# Shaping a minibinder against psiB

The target is protein psiB from Sinorhizobium sp. BJ1: MKNVAYLLDPETTLFRTVEIADGIGLAPIFSLLGCRLVQMIRFDDSHILFLDEDGLRDGITAFTVFDSYPQPLGGKIVLIRGDGSDPLFSPSIKIEAAAVHFQCCRPVLDPVFVTADDVTPKGLILAGGLADLKVRIERRPPMLLDGRHDVYRNHGKGLNS

The starting minibinder is: MRRILENLLREFAESVPKKFFDEFDDPLDEIAASFEKLGKSFEEVLDELFEQFMKQLEEVARD

This is the structural model for those sequences.
């Protein structure tokens, strides 16, 4: 009826409105996140983020940076209005306005291989040794999916909608 | 944060074609051996990657 939340999945970068299933207490949030234990982070005066307490466990390939929190956030994130307990309400902030506070990030290793400085008459000799590894973070703004219109929008910094 | 890098390094090592990594059964040992030839221990490599990763993370957080 009036119960929705915003769900961010850093692995797909999708940030979308989802209906909250009827349930007692926080059960709908656990169902959306697919986890047994959640942590809570204050988004603003009226809203809270729920996420897996162990979201940065083995096997993750992406994470979220929230501009008001000093640590990266692992796993899916649910944004909803409330104080972390019953009752919870649909957000009073528009999803586009919430999206600007998140960056979906993926760490990437870039190998550097040894190359030979000598060039033979046949061309470059490539030595097959690993010389270095570099790391970078690919960042993508959340992609908004409006269920009513299926409009793709990028609400990250520097992107057109 | 350091665990994310360890997982990423393992995935990289497993992704290298076996014709380039054919000396050891464990691909991570191939990585370690490559850096030992350059005078770097595996721990030094991880420390350098972690420093780079944290620097990159600070740049993301600035925005």
């Amino acid at each position: 009826m009036k119960n929705v939340a915003y769900l961010l999945d850093p692995e797909t970068t999708l940030f979308r409105t989802v209906e909250i299933a009827d349930g007692i207490g926080l059960a709908p949030i656990f169902s959306l996140l697919g986890c047994r234990l959640v942590q809570m982070i204050r988004f603003d005066d009226s809203h809270i983020l729920f996420l897996d307490e162990d979201g940065l466990r083995d096997g993750i390939t992406a994470f979220t940076v929230f501009d008001s929190y000093p640590q990266p956030l692992g796993g899916k994130i649910v944004l909803i209005r409330g104080d972390g307990s019953d009752p919870l309400f649909s957000p009073s902030i528009k999803i586009e306005a919430a999206a600007v506070h998140f960056q979906c990030c993926r760490p990437v290793l870039d190998p550097v291989f040894v190359t030979a400085d000598d060039v033979t008459p046949k061309g470059l000799i490539l030595a097959g040794g690993l010389a270095d590894l570099k790391v970078r973070i690919e960042r993508r703004p959340p992609m908004l999916l409006d269920g009513r219109h299926d409009v793709y929008r990028n609400h990250g910094k520097g992107l057109n909608s | 944060m350091r665990r994310i890098l360890e997982n990423l390094l393992r995935e990289f090592a497993e992704s290298v074609p076996k014709k380039f990594f054919d000396e050891f059964d464990d691909p991570l040992d191939e990585i370690a051996a490559s850096f030992e030839k350059l005078g770097k221990s595996f721990e030094e490599v991880l420390d350098e990657l972690f420093e780079q990763f944290m620097k990159q993370l600070e740049e993301v957080a600035r925005d």

Every structure and every verdict on binding here comes from computation, and none from experiment.

## The helix faces and the target's nonpolar surface

Step 1 gives the binder tyrosine in place of Glu11, lysine in place of Phe35, alanine in place of Leu49 and asparagine in place of Phe53. The set is expected to reduce affinity sharply, and no reliable complex emerges. Phe35 normally covers target Leu130 and Leu133, while Leu49 and Phe53 share target Val135. Charged, small or polar substitutes probably cover this greasy surface poorly.

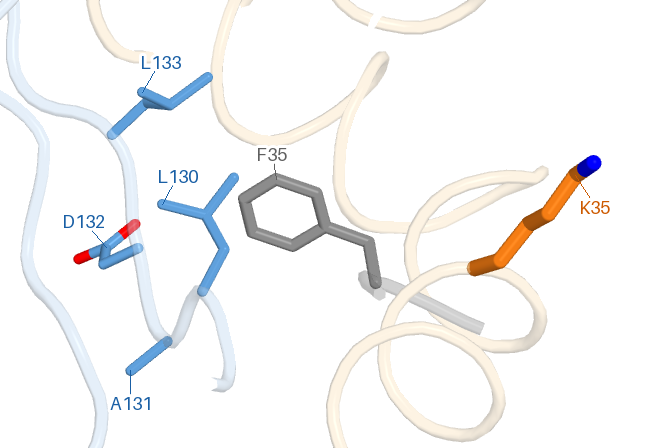
Lysine (new side chain, orange) in place of Phe35 (old, gray), overlaid on the earlier pose near target Leu130 and Leu133 (blue). The close-ups each come from a single predicted structure, whose polar contacts are dashed; only those that persist from model to model count as bonds in the text.

Step 2, with tyrosine in place of Phe24 and alanine in place of Leu57, is expected to enhance affinity and becomes the current lead. Position 24 has no lasting contact either way. Ala57 keeps target Phe63 and Pro72 but gives up Ile137, and the binder shifts, bringing its Ala61 against target Gln71 and Pro72. The smaller side chain may let the third helix settle differently.

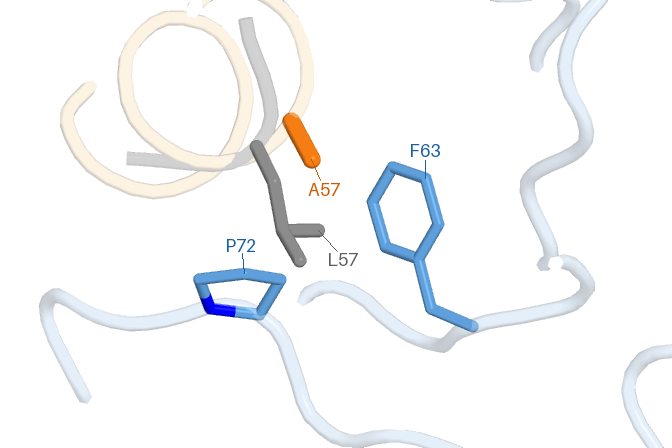
Alanine in place of Leu57 by target Phe63 and Pro72, with the old binder overlaid on the new pose.

Step 3 brings phenylalanine in place of Leu8, methionine in place of both Lys19 and Glu48, and alanine in place of Gln56. These are expected to enhance affinity, and all carry forward. Phe8 retains target Pro107 and Leu109 and adds Thr61, plausibly because a ring spans more surface. Ala56 still meets target Ile137, and neither methionine makes steady contact. The gain comes although binder Gln52 loses its hydrogen bonds to the target backbone.

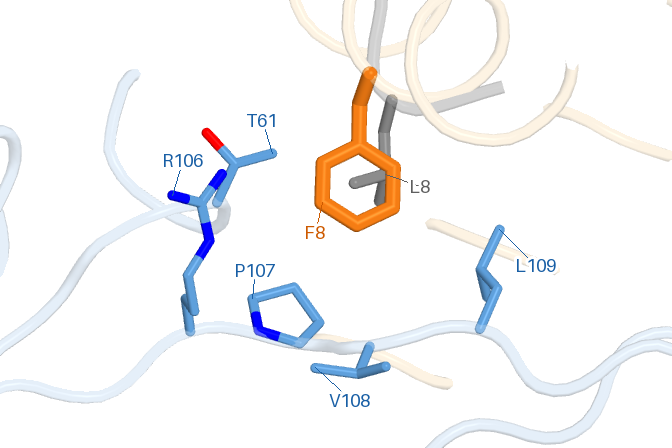
Phenylalanine in place of Leu8 beside target Thr61, Pro107 and Leu109.

## Around binder positions 49 and 53

Step 4 combines isoleucine in place of Leu49, arginine in place of both Phe53 and Glu58, and leucine in place of Ala61. Affinity is expected to fall steeply, with no dependable pose. In the current lead, Phe53 lies among target Ile60, Pro107, Leu109 and Val135, an unlikely home for a charge. Leu61 might also crowd target Pro72.

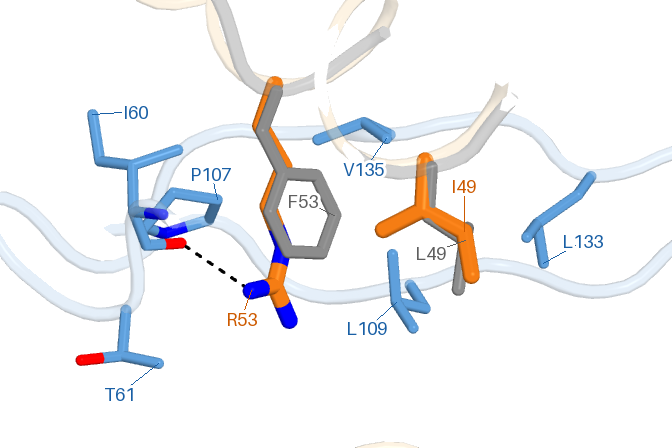
Arginine in place of Phe53 and isoleucine in place of Leu49, near target Pro107, Leu109 and Val135.

Step 5 tries leucine in place of Ile4, arginine in place of Glu11, lysine in place of Leu49 and methionine in place of Phe53. This is expected to reduce affinity greatly. Lys49 forms a salt bridge with target Asp132, but Met53 misses target Ile60, and binder Phe8 and Phe12 lose target Pro107 and Leu109, respectively. A new charge pair apparently cannot repay the lost packing.

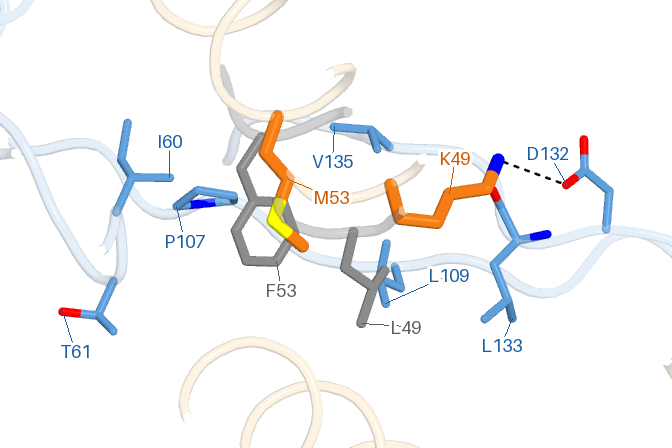
Methionine in place of Phe53 and lysine in place of Leu49, with target Ile60, Asp132 and Leu133.

Step 6 has glutamate in place of Ile4, valine in place of Ile31, arginine in place of Leu38 and isoleucine in place of Leu49. Together they are expected to enhance affinity, making this the current lead. Ile49 trades target Leu133 for Leu109, Val31 reaches Leu130, and Arg38 keeps Ala131. Glu4 only grazes the target, while binder Leu5 and Phe8 gain target Ile60. Broader nonpolar coverage may explain the result, though no replacement is tested alone.

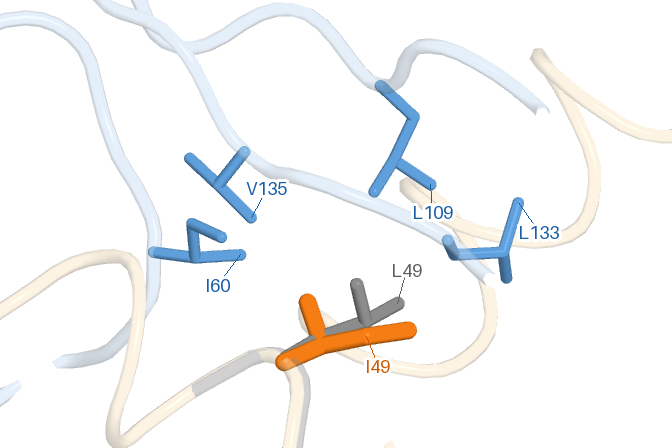
Isoleucine in place of Leu49 among target Ile60, Leu109, Leu133 and Val135.

## Target Leu109, Leu130 and their neighbours

In step 7, tryptophan in place of Phe12, leucine in place of Phe20, glutamate in place of Ile49 and isoleucine in place of Gln52 are expected to reduce affinity severely. No credible pose remains. Tryptophan may be too large for Phe12's spot against target Leu109, Pro111 and Leu133. Glu49 would put a charge by that same Leu109, and Ile52 has no side-chain hydrogen bonds to offer.

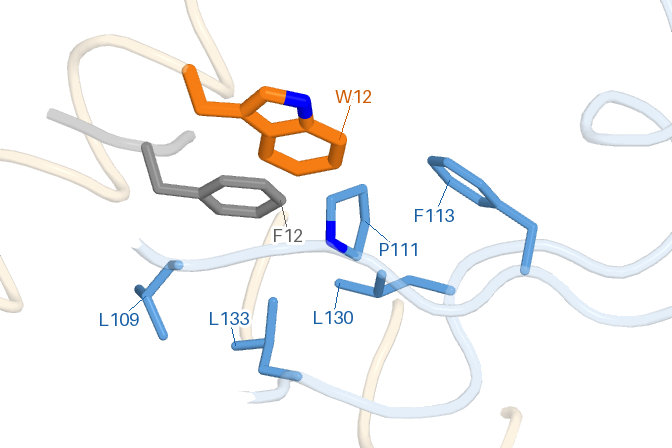
Tryptophan in place of Phe12, overlaid on the earlier pose by target Leu109, Pro111 and Leu133.

Step 8 uses threonine in place of Pro27 and alanine in place of Ser34. A large reduction in affinity is expected, again without a trustworthy pose. Ser34 rests on target Leu130 and Pro27 makes no steady contact, so the contacts explain little. Proline might help define the start of the second helix.

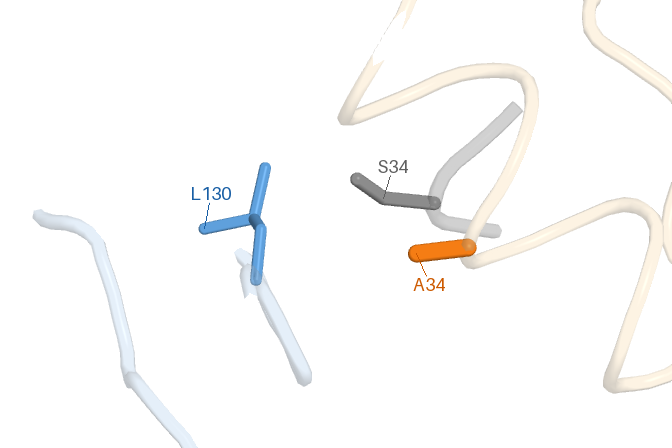
Alanine in place of Ser34, overlaid on the earlier pose next to target Leu130.

Step 9 introduces leucine in place of both Phe8 and Gln52, isoleucine in place of Met48 and tryptophan in place of Phe53. Affinity is expected to drop heavily. Leu8 lets go of target Ile60 and Val108, Trp53 lacks Phe63 and Ile137, and Leu52 touches Val135 without bonding to its backbone. All are nonpolar, suggesting that shape and hydrogen bonding matter alongside greasiness.

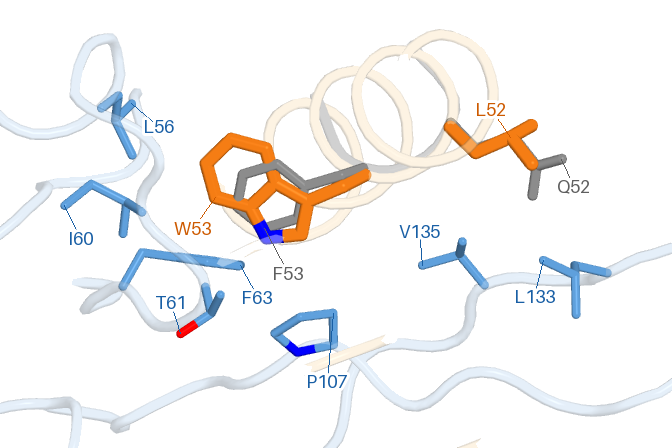
Tryptophan in place of Phe53 and leucine in place of Gln52, near target Ile60, Phe63 and Val135.

Step 10, aspartate in place of Arg10 with leucine in place of Val16, is expected to reduce affinity. Position 10 stays clear of the target, while the longer Leu16 reaches target Pro111. However, binder Leu5 and Phe8 lose target Ile60, and binder Glu4 approaches the like-charged target Glu11. The first helix may be sitting less favorably.

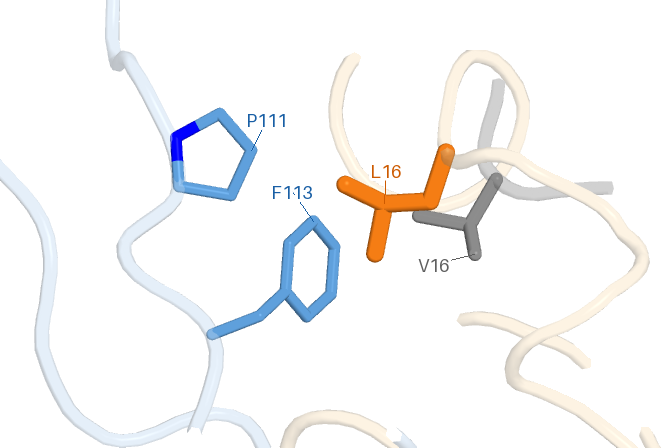
Leucine in place of Val16 near target Pro111 and Phe113.

## The strand from target Asp132 to Arg139

Step 11 places tyrosine in place of both Phe35 and Val45, histidine in place of Met48 and threonine in place of Phe53. The combination is expected to reduce affinity drastically, and the binder shifts. Tyr45 hydrogen-bonds to the backbone of target Leu133, but Tyr35 loses Phe35's hold on Leu130 through Leu133. Thr53, probably too short, misses target Leu56, Phe63 and Ile137.

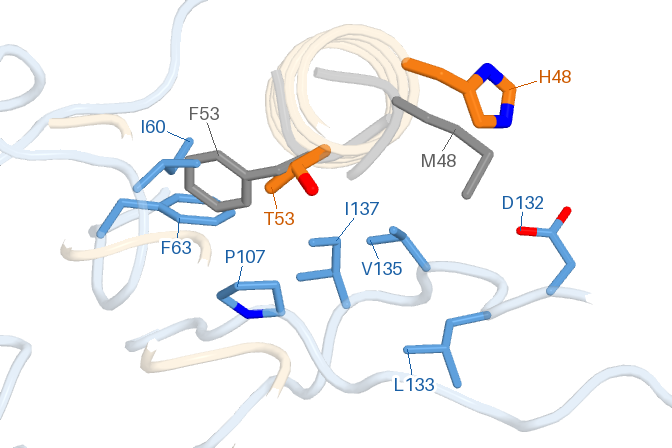
Threonine in place of Phe53 and histidine in place of Met48, with target Phe63, Asp132 and Ile137.

Step 12 pairs threonine in place of Pro27 with lysine in place of Gln52, and is expected to reduce affinity by a wide margin. Lys52 still lies on target Val135 but drops the backbone hydrogen bonds to Leu133 and Val135. Glutamine's amide can both donate and accept, whereas lysine's amine only donates. Thr27 makes no steady contact, yet its presence in step 8 makes it a suspect too.

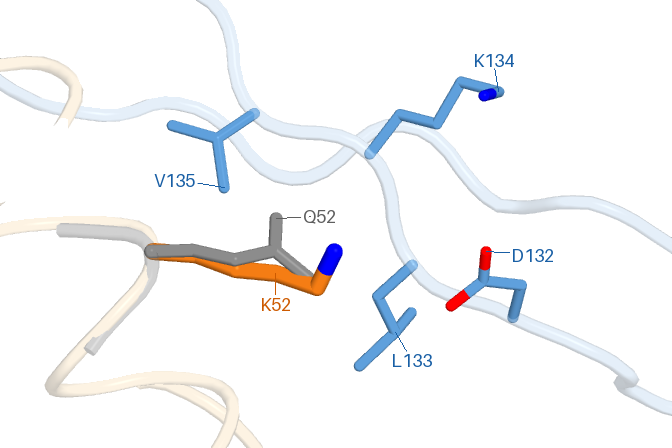
Lysine in place of Gln52 alongside target Leu133 and Val135.

Step 13 carries asparagine in place of Met1, tryptophan in place of Val31, isoleucine in place of Gln52 and aspartate in place of Val60. Affinity is expected to fall sharply, and no convincing complex forms. Val60 ordinarily leans on target Ile137 and Arg139; aspartate might suit the arginine, but hardly the isoleucine. Trp31 could crowd target Leu130, and Gln52's amide is again missing.

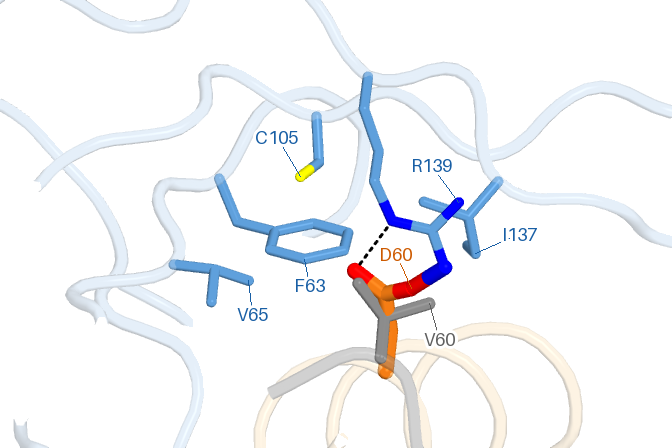
Aspartate in place of Val60 near target Ile137 and Arg139.

## The first helix and the loops that follow it

Step 14 makes two conservative replacements, lysine in place of Arg3 and leucine in place of Val16, which are expected to reduce affinity. Position 3 has no stable contact before or after. Leu16 again gains target Pro111 while binder Phe8 loses target Ile60 and Val108.

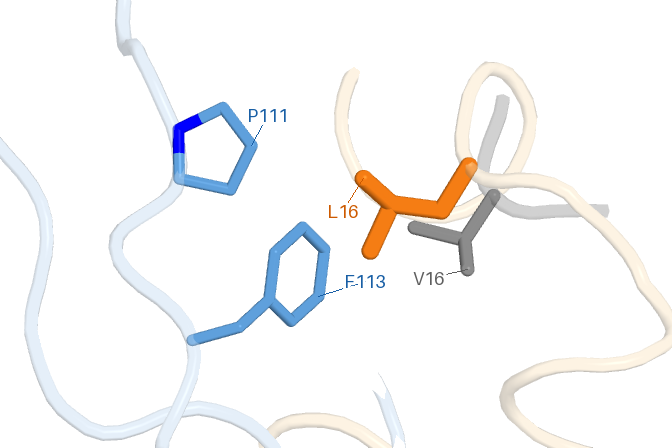
Leucine in place of Val16, with target Pro111 and Phe113.

Step 15 tests methionine in place of Phe8, valine in place of Phe12, leucine in place of Phe35 and arginine in place of Ala57. These are expected to reduce affinity. In a shifted pose, Val12 keeps Phe12's partners and Arg57 adds target Leu56. But Met8 misses target Ile60, Leu35 leaves the Leu130 patch, and Gln52 loses its backbone bonds. The slimmer substitutes may not hold the helices as the rings do.

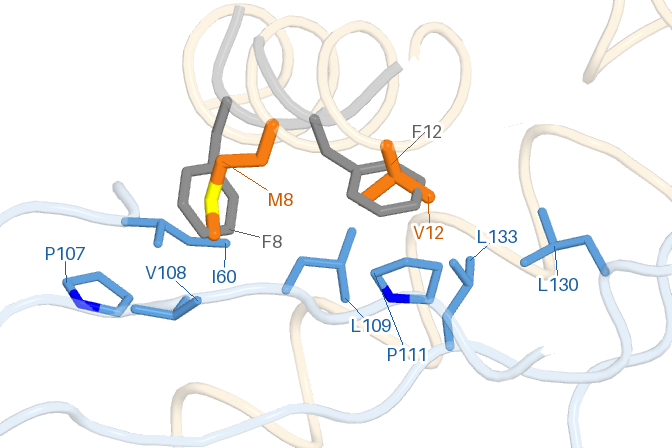
Methionine in place of Phe8 and valine in place of Phe12, along target Pro107 to Pro111.

With leucine in place of Val16 and glycine in place of Asp25, step 16 is expected to reduce affinity. Loop position 25 stays off the target. Leu16 meets target Pro111, and the first helix again slips from target Ile60. That slip also occurs without Leu16 in steps 11 and 12, so it is not unique to this replacement.

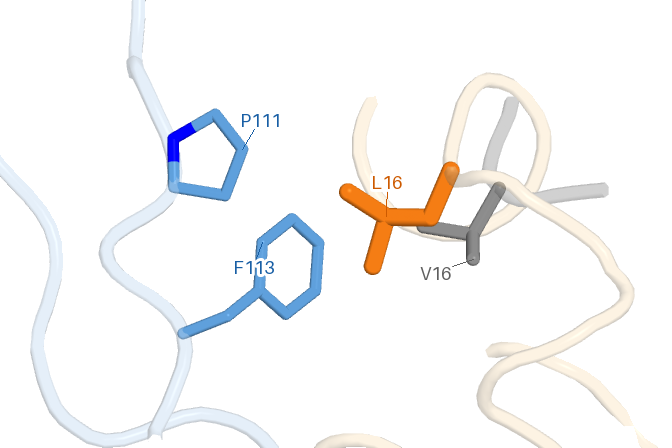
Leucine in place of Val16 beside target Pro111 and Phe113.

Step 17 offers aspartate in place of Glu4, methionine in place of Phe8, arginine in place of Phe12 and asparagine in place of Ser34. A major loss of affinity is expected. Arg12 forms a salt bridge with target Asp110, and Asn34 bonds to the backbone of target Leu130. Yet Arg12 gives up target Leu133, and Met8 keeps only Pro107. Polar gains again seem a poor exchange for aromatic packing.

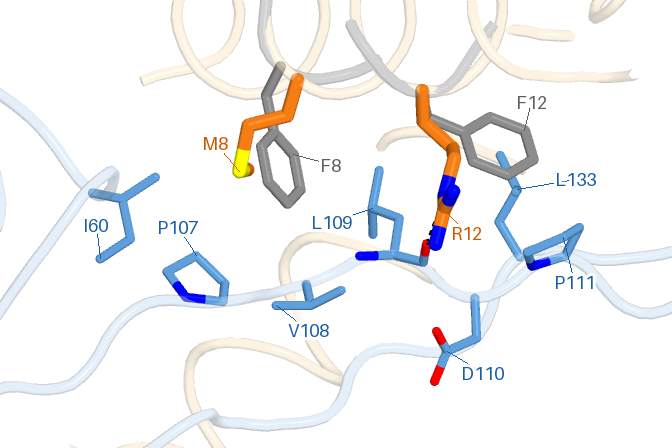
Arginine in place of Phe12 and methionine in place of Phe8, near target Pro107, Asp110 and Leu133.

## The patch from target Leu126 to Leu133

Step 18, leucine in place of Val16 plus alanine in place of Ser34, is expected to reduce affinity. Ala34 preserves the contact with target Leu130, and Leu16 adds Pro111 as before. The setback resembles the other Leu16 variants, suggesting that leucine is the common liability and that Ala34 alone does not account for step 8.

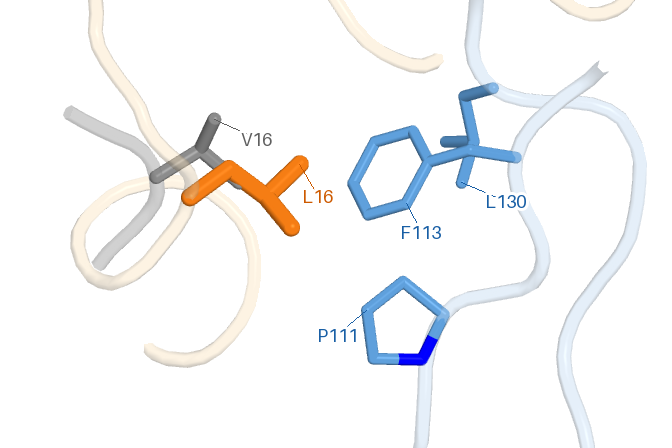
Leucine in place of Val16, with target Pro111, Phe113 and Leu130.

Step 19 brings tyrosine in place of Phe20, asparagine in place of Phe35, tryptophan in place of Met48 and lysine in place of Phe50. Affinity is expected to decline steeply, with no reliable pose. Phe20 had touched target Leu126, and Phe50 target Gly59. Small, polar Asn35 is unlikely to cover target Leu130 and Leu133, and losing these phenylalanines may also loosen the binder's fold.

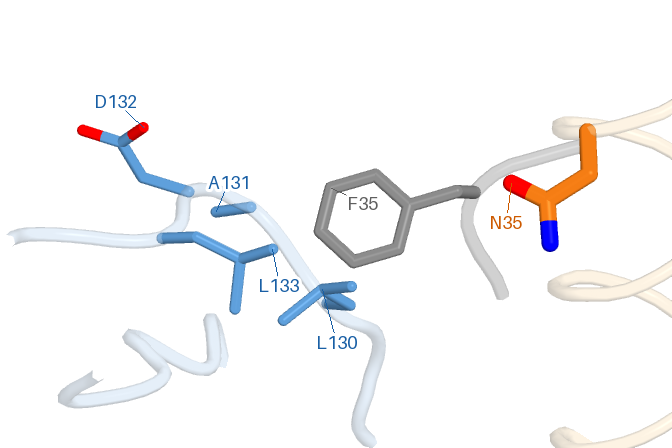
Asparagine in place of Phe35, overlaid on the earlier pose by target Leu130 to Leu133.

## What psiB wants from a binder

The best design comes from step 6 and holds the replacements of steps 2, 3 and 6. It has a confidently modelled interface and is expected to enhance affinity greatly over the start.

Its sequence is: MRRELENFLREFAESVPKMFFDEYDDPLDEVAASFEKRGKSFEEVLDMIFEQFMKAAEEVARD

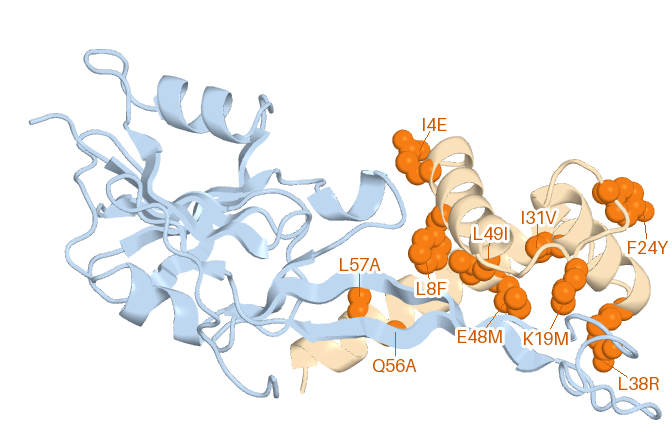
The final complex, with the target pale blue, the binder pale orange and side chains changed from the start as orange spheres.

The predictions favor a nonpolar face built on phenylalanines. Binder Phe8 spans target Ile60 and Pro107 to Leu109, Phe12 covers Leu109, Pro111 and Leu133, Phe35 lies across Leu130 to Leu133, and Phe53 joins Leu56, Ile60, Phe63, Pro107 and Ile137. Around them, the models prefer branched nonpolar side chains at binder positions 31, 49 and 60, and alanine at 56 and 57. The polar contacts to keep are binder Gln52 with the backbone of target Leu133 and Val135, and binder Asp63 with target Arg139.

The predictions argue against charges in the nonpolar patches, even when a salt bridge forms, and against swapping out Phe53, lengthening Val16 to leucine or exchanging Pro27 for threonine. Because replacements always come in groups, these preferences for individual positions remain inferences.